Scientist: The site on the ring-hydroxylating dioxygenase beta subunit mixes greasy side chains with arginines, acids and exposed backbone. How does a small protein cover the nonpolar parts while satisfying the polar groups between them? We have a 69-residue minibinder to work with.

The target sequence is MLMGAATPSAAATPPTDRARRRELLEDVTEFIYREARLQDDHLYNDWEALWTDDGVYWIPANGEGGDPENEMSIIYDNRSRISLRIRQFYTGKRYSQTPRSRLRRVVSNIEILEETDDHIRVTSNALVFESHVRGDIVWAARNEYKLRRTENGFRMSLKKVVLVNNETALFSMAFLI

The starting binder is DIKEIVKIARRIVQYFGGLDAEEYQKSYDLYQKLKEAVDKGDYELAKEYLRQMIEFAIQNGDIEYIFAN

Computed backbone of the complex, before any changes:
Amino acid sequence: MLMGAATPSAAATPPTDRARRRELLEDVTEFIYREARLQDDHLYNDWEALWTDDGVYWIPANGEGGDPENEMSIIYDNRSRISLRIRQFYTGKRYSQTPRSRLRRVVSNIEILEETDDHIRVTSNALVFESHVRGDIVWAARNEYKLRRTENGFRMSLKKVVLVNNETALFSMAFLI
Amino acid sequence: DIKEIVKIARRIVQYFGGLDAEEYQKSYDLYQKLKEAVDKGDYELAKEYLRQMIEFAIQNGDIEYIFAN
Repeated sequence: MLMGAATPSAAATPPTDRARRRELLEDVTEFIYREARLQDDHLYNDWEALWTDDGVYWIPANGEGGDPENEMSIIYDNRSRISLRIRQFYTGKRYSQTPRSRLRRVVSNIEILEETDDHIRVTSNALVFESHVRGDIVWAARNEYKLRRTENGFRMSLKKVVLVNNETALFSMAFLI
Repeated sequence: DIKEIVKIARRIVQYFGGLDAEEYQKSYDLYQKLKEAVDKGDYELAKEYLRQMIEFAIQNGDIEYIFAN
């Protein structure tokens, strides 16, 4: 027999759908905070484990970005290119990575925009303070995630990072944002 | 094919994203010249810029990334 579901009563108890949405927001926020900590600490192998097999890491070069298959991006990686990029931080061959930047990011304005059978679409804002021998910079971005549920939490199938200053010619990042 | 030339050029620039600002900027400048050549229909010039970008990527980057799926 189909287990349809009893329709929760919204009138006599805390709304079940409201409680579900609040719990989902808490779970999503926990994931995003963990992702931020891993990036701040340059724990890129642990960060790599957050991706689905069909993950896409996208940092557009101009505004919100158009079609990344036909327009330039700062980063546009499928899952295999994500792995190849991460390896570069551990080769010891790049002077720009030594010493590594000191990072602290603040993530806020976390909103769930869409829930589908396939994913949960989430936006956030991030401010990233970077301190390096070259100087100190604040990076600001609006982020979009697609999260897929797993047995033990989430994995991301998309992280899109729209930098406020992505229309300038100068991109001095030496870390993953 | 011209679309593939432009795609490879984009891949070279994107390798340096988040990794090295000077190499990103250098490869981006070459990419812009390549795109201008393609937009003008000067495909021999576009191929010459691609050759320069590939040489730059061999010297400074990672061929496996550039030609990955």

Colleague: That depends on the chemistry at each position. All the structures here, and every gain or loss in binding, come from computation rather than measurement.

Scientist: The first round is D62Q, in the loop before the binder's fourth helix. What happens?

Colleague: It is predicted to be harmless. Asp62 hydrogen-bonds to the target's Gln88, whereas glutamine only grazes it. Elsewhere, the binder's Glu23 and Asn60 lose their links to the target's Arg94, and its Gln25 gains contact with Leu170. The Gln88 bond seems dispensable, but with no net gain the parent sequence stays.

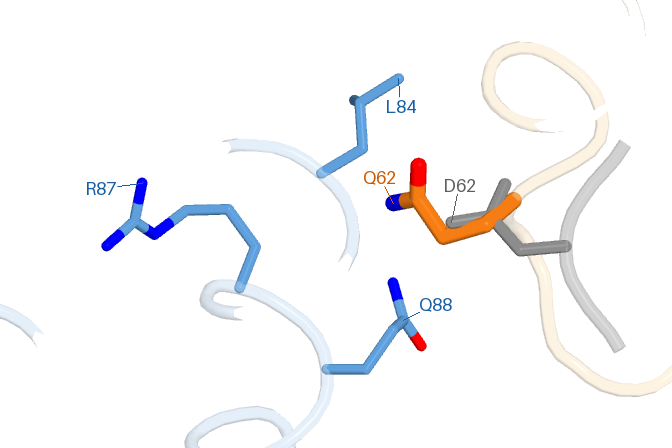
D62Q beside the target's Leu84, Arg87 and Gln88, with the old side chain gray, the new one orange and target residues blue. The close-ups each come from a single predicted structure, whose polar contacts are dashed; the description keeps to bonds found in a majority of the models.

Scientist: What about Q14Y, in the first helix?

Colleague: Predicted affinity decreases. Tyrosine keeps the glutamine's contacts with the target's Met72, Ser73 and Arg85, reaches Ile75 and Tyr76, and hydrogen-bonds to the Pro68 backbone. However, the binder's Arg10, Arg11 and Tyr15 lose contacts with Glu71, Arg81 and Gln88, respectively. The larger ring may be accommodated at its neighbors' expense, so Gln14 stays.

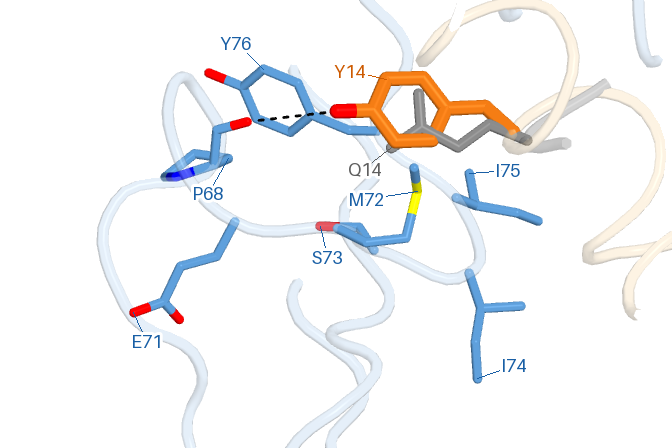
Q14Y with the target's Pro68, Met72, Ser73, Ile75 and Tyr76.

Scientist: And Y65R, in the fourth helix?

Colleague: That binder is predicted to bind far more weakly. Tyr65 lies against the target's Asp77, Arg81, Leu84 and Arg85, hydrogen-bonding to Asp77 and Arg85. Arginine keeps only the Leu84 contact and puts a positive charge near the target's Arg87. The binder's Glu64 also loses its hold on Leu84 and Arg87, and Asp62 its bond to Gln88. Lost ring packing and hydrogen bonds probably combine with repulsion, and the change is dropped.

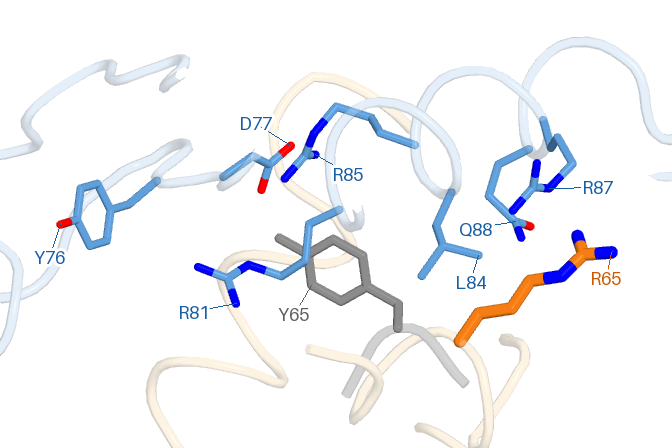
Y65R among the target's Asp77, Arg81, Leu84, Arg85 and Arg87.

Scientist: How does R10M, in the first helix, fare?

Colleague: Predicted binding is stronger. Arg10 rests on the target's loop at Asn70, Glu71 and Met72 and hydrogen-bonds to the Glu69 backbone. Methionine gives up that bond but touches the same three residues. Perhaps a flexible nonpolar chain suits the surface beside Met72 and avoids the cost of stripping water from a charge, though the contacts alone don't establish that. R10M enters the parent sequence.

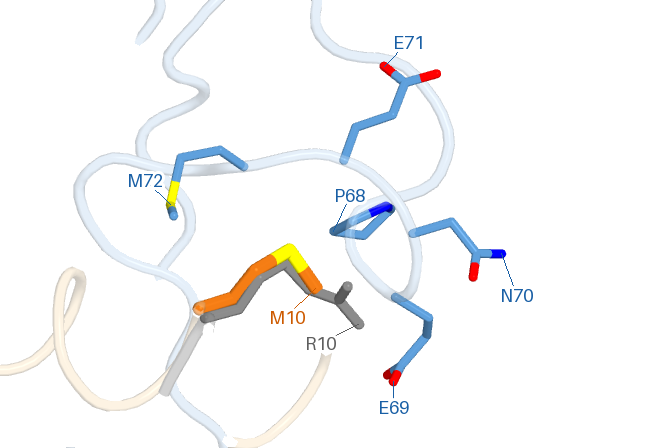
R10M against the target's Glu69, Asn70, Glu71 and Met72.

Scientist: With Met10 in place, what does Y65W do?

Colleague: It is predicted to be harmful. Tryptophan still lies against the target's Arg81, Leu84 and Arg85, but it loses contact with Asp77 and makes neither of the tyrosine's hydrogen bonds. An aromatic ring apparently does only part of the job. Tyrosine's hydroxyl can both donate and accept, which suits a spot between an acid and an arginine, and the parent sequence keeps it.

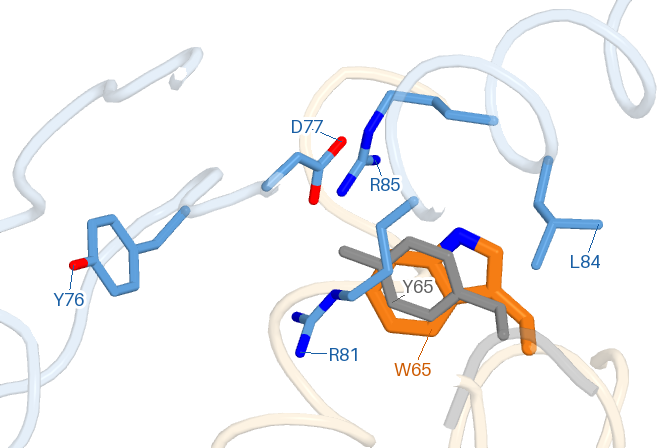
Y65W beside the target's Asp77, Arg81, Leu84 and Arg85.

Scientist: What comes of G18F, in the loop after the first helix?

Colleague: Predicted affinity is about the same. Gly18 makes a backbone-to-backbone hydrogen bond with the target's Phe175. Phenylalanine trades that for nonpolar contact with Ile74, Leu163, Met173 and Ile177, while the binder's Leu19 comes away from Gln88. The gains and losses may simply cancel, and glycine stays.

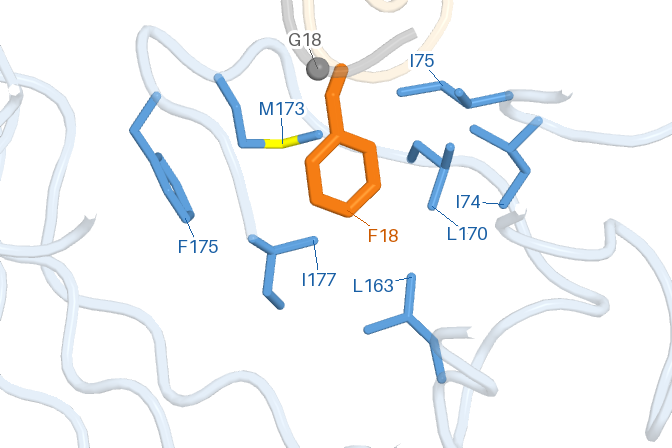
G18F with the target's Ile74, Leu163, Met173, Phe175 and Ile177.

Scientist: And next door, G17Y?

Colleague: This one is predicted to bind more weakly. The backbone bond from Gly17 to the target's Arg85 survives, and the ring adds contact with Ile74, Ile75, Ser172 and Met173, plus a hydrogen bond to the Phe171 backbone. The binder's Gln14 and Gly18 gain hydrogen bonds too. Yet its Tyr15 loses a backbone bond to Arg85, and Tyr24 leaves Ile74. The new ring may displace Tyr24 or strain a turn that suits glycine, so it isn't kept.

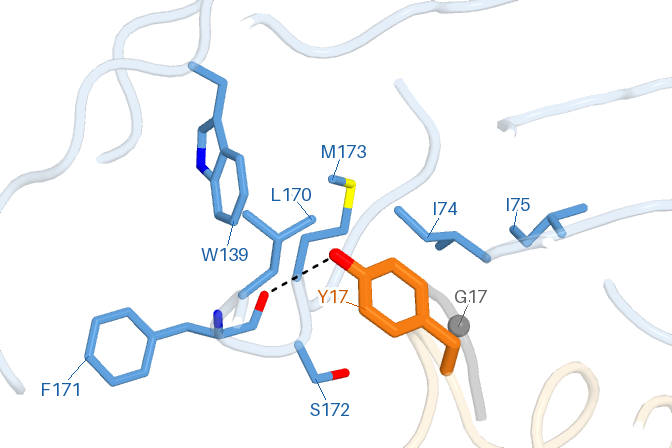
G17Y near the target's Ile74, Ile75, Phe171, Ser172 and Met173.

Scientist: Back in the fourth helix, how about Y65Q?

Colleague: Predicted binding is much weaker. Glutamine touches only the target's Leu84, and both tyrosine hydrogen bonds disappear. The binder also loses contacts from Arg11 to Arg81, Tyr15 to Arg85 and Asp62 to Arg87. Since glutamine is neutral, repulsion is unlikely to be the whole story for arginine here. Both lack a ring, and tryptophan, which has one, costs less. Tyr65 remains.

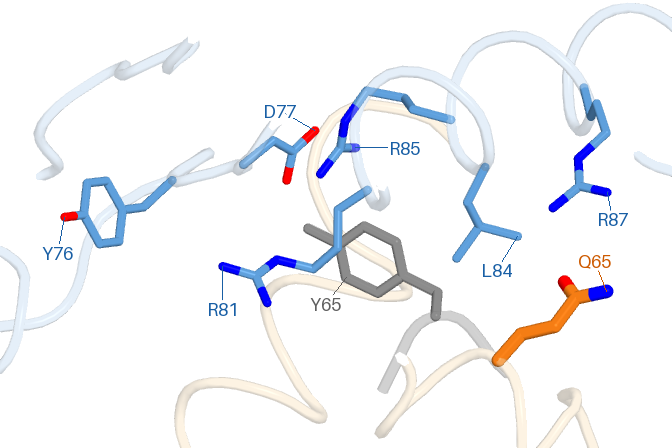
Y65Q among the target's Asp77, Arg81, Leu84 and Arg85.

Scientist: What does the neighboring change E64M give?

Colleague: A decrease in predicted affinity. Glu64 rests against the target's Leu84 and forms a salt bridge with Arg87. Methionine cannot pair with that charge and only brushes Leu84, and the binder's Asp62 loses its own salt bridge to Arg87. This arginine seems to want an acidic partner, so we keep the glutamate.

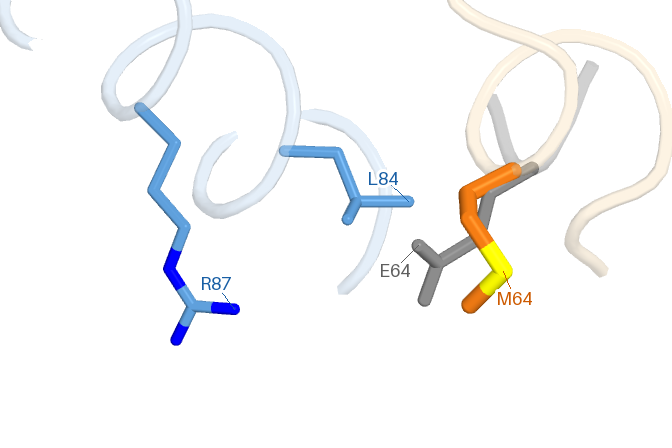
E64M beside the target's Leu84 and Arg87.

Scientist: How does L19I turn out, in the loop between the first two helices?

Colleague: It is predicted to be helpful. Leu19 touches the target's Gln88 and Phe89, and its backbone hydrogen-bonds to Ser96. Isoleucine keeps Gln88 and Ser96 but exchanges Phe89 for Arg94, while the binder's Tyr65 loses its packing against Arg85. The contacts give no obvious reason for the gain, although branching closer to the backbone could steady the loop. The parent sequence now carries R10M+L19I.

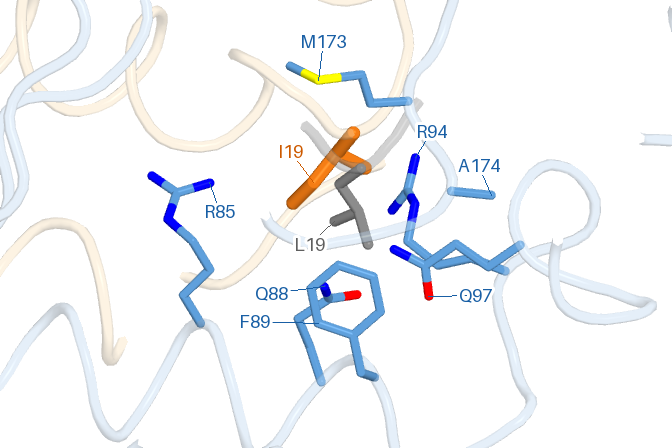
L19I with the target's Gln88, Phe89 and Arg94.

Scientist: And I19H at that same position?

Colleague: The result is predicted to bind more weakly. Histidine leaves the target's Gln88, touches Phe89, Arg94 and Gln97, and adds hydrogen bonds involving Ser172 and the Met173 backbone. The binder's Asp62 and Tyr65 regain contacts, but Gly17 loses its backbone bond to Arg85. A flat polar ring may seat this loop less well than a compact aliphatic group. Ile19 stays.

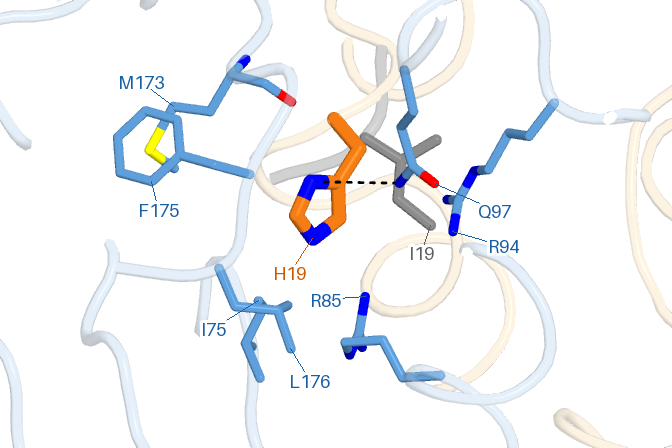
I19H near the target's Arg85, Arg94, Gln97 and Met173.

Scientist: What about I5V, early in the first helix?

Colleague: Predicted binding is essentially unchanged. Neither isoleucine nor valine has a lasting contact with the target, so removing one carbon has little to act on there. The backbone bond from the binder's Ile19 to Ser96 drops out, with no evident cost. The parent sequence is left alone.

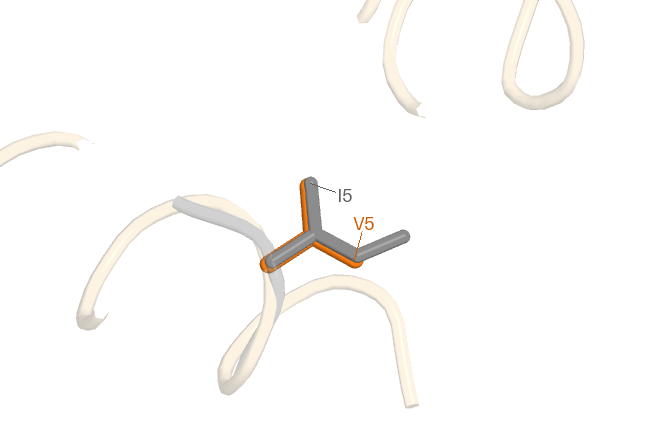
I5V, with no target residue near enough to be drawn.

Scientist: And Y31D, in the second helix?

Colleague: That change is predicted to be harmful. Both side chains touch the target's Met72, so the contacts alone don't explain it. The binder's Met10, Val13, Gln14 and Tyr28 also gather around that methionine. A short, charged aspartate is probably a poorer cover for it than an aromatic ring, and Tyr31 is retained.

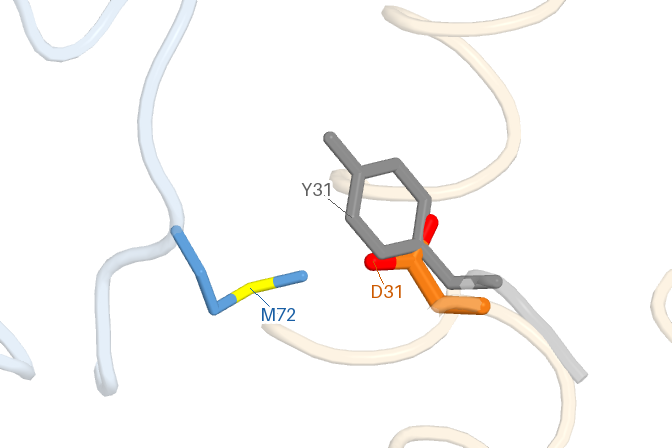
Y31D beside the target's Met72.

Scientist: Returning to the loop, what does G18M do?

Colleague: It makes no real difference to predicted affinity. In the current parent sequence, Gly18 only skims the target's Ile74, Met173 and Phe175. Methionine settles against all three, along with Ile75 and Ile177, and makes a backbone bond with Phe175, while the binder's Ile19 loses its bond to Ser96. As with phenylalanine, filling this greasy space brings no net benefit, possibly because the loop pays for giving up glycine. The change isn't adopted.

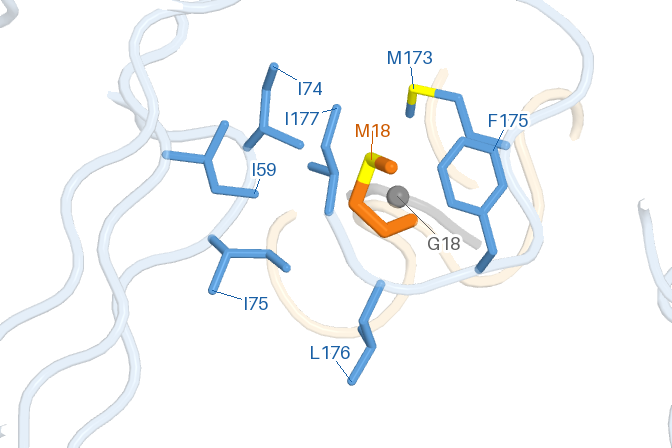
G18M with the target's Ile74, Ile75, Met173, Phe175 and Ile177.

Scientist: How about E23D, in the second helix?

Colleague: It is predicted to be harmless, with no gain either. Glu23 now has only a glancing contact with the target's Arg94, and the shorter aspartate forms a salt bridge with it. Such a pair may be worth little when water competes for both charges. We stay with Glu23.

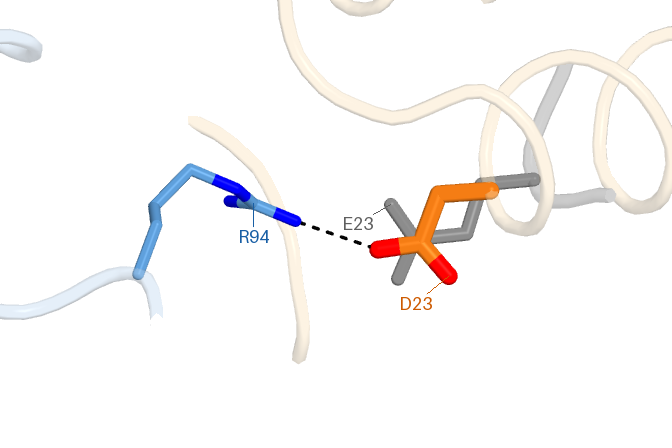
E23D beside the target's Arg94.

Scientist: What happens with F16E, at the end of the first helix?

Colleague: Predicted affinity decreases sharply. Phe16 hardly meets the target's Arg94, whereas glutamate makes a salt bridge with it, and the binder's Gln14 and Tyr65 pick up contacts. However, its Gly17 loses the bond to Arg85, and Tyr24 leaves Ile74. The phenylalanine may support the binder's own core and position the following loop, a role a charge would fill poorly. It stays in the parent sequence.

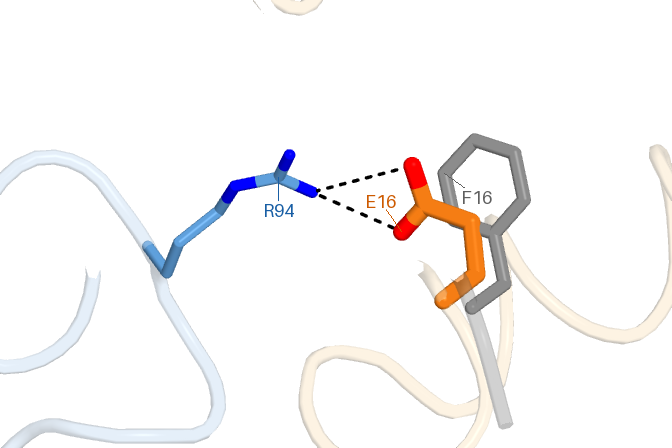
F16E beside the target's Arg94.

Scientist: And E23Y?

Colleague: Predicted binding holds about level. Like glutamate, tyrosine only brushes the target's Arg94. The binder's Tyr15 gains a hydrogen bond to that arginine, and Ile19 loses its bond to Ser96. Two acids and an aromatic residue fare alike here, suggesting that position 23 contributes little. The change isn't carried forward.

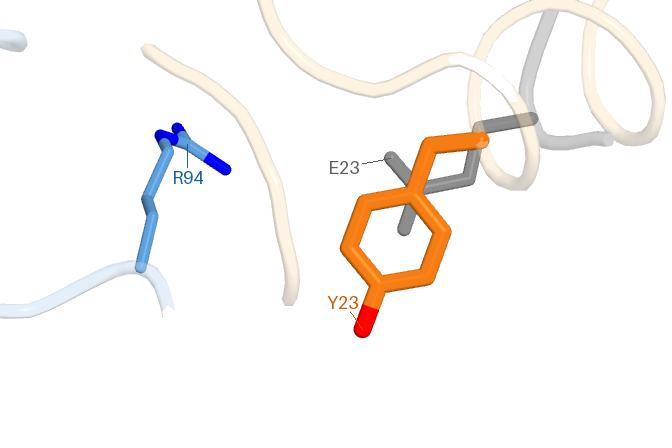
E23Y beside the target's Arg94.

Scientist: Which design comes out best overall?

Colleague: The one with R10M+L19I. It is predicted to bind more tightly than the starting binder, and its modelled interface is a confident one.

Its sequence is DIKEIVKIAMRIVQYFGGIDAEEYQKSYDLYQKLKEAVDKGDYELAKEYLRQMIEFAIQNGDIEYIFAN

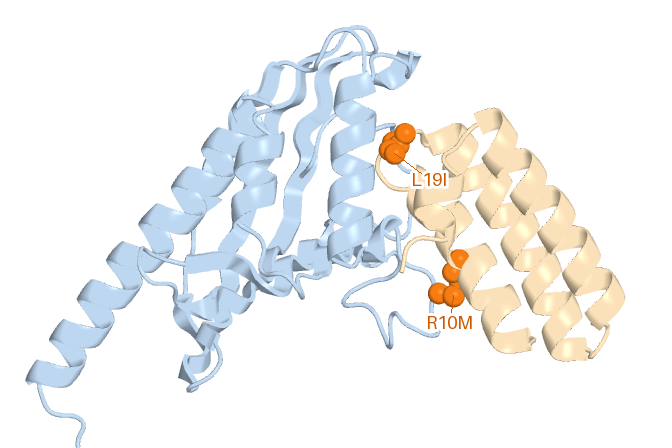
The final complex, with the target pale blue, the binder pale orange and the side chains changed by R10M+L19I as orange spheres.

Scientist: So what does this target want from a binder?

Colleague: The predictions favor mostly nonpolar cover around the target's Met72, with methionine at binder position 10 and tyrosine at 31, alongside Val13, Gln14 and Tyr28. At the target's arginine-rich helix, they favor Tyr65, whose ring packs while its hydroxyl links Asp77 and Arg85, and an acid at 64 facing Arg87. Between the binder's first two helices, they favor Phe16, a glycine at 17 with its backbone bonded to Arg85, and isoleucine at 19 against Gln88 and Arg94.

Positions 5, 18, 23 and 62 tolerate the changes tried. The predictions argue against acids at 16 or 31, bulky rings at 14 or 17, histidine at 19, and giving up Glu64 or Tyr65. An added contact is not enough to improve predicted binding, especially when it unseats the ones around it.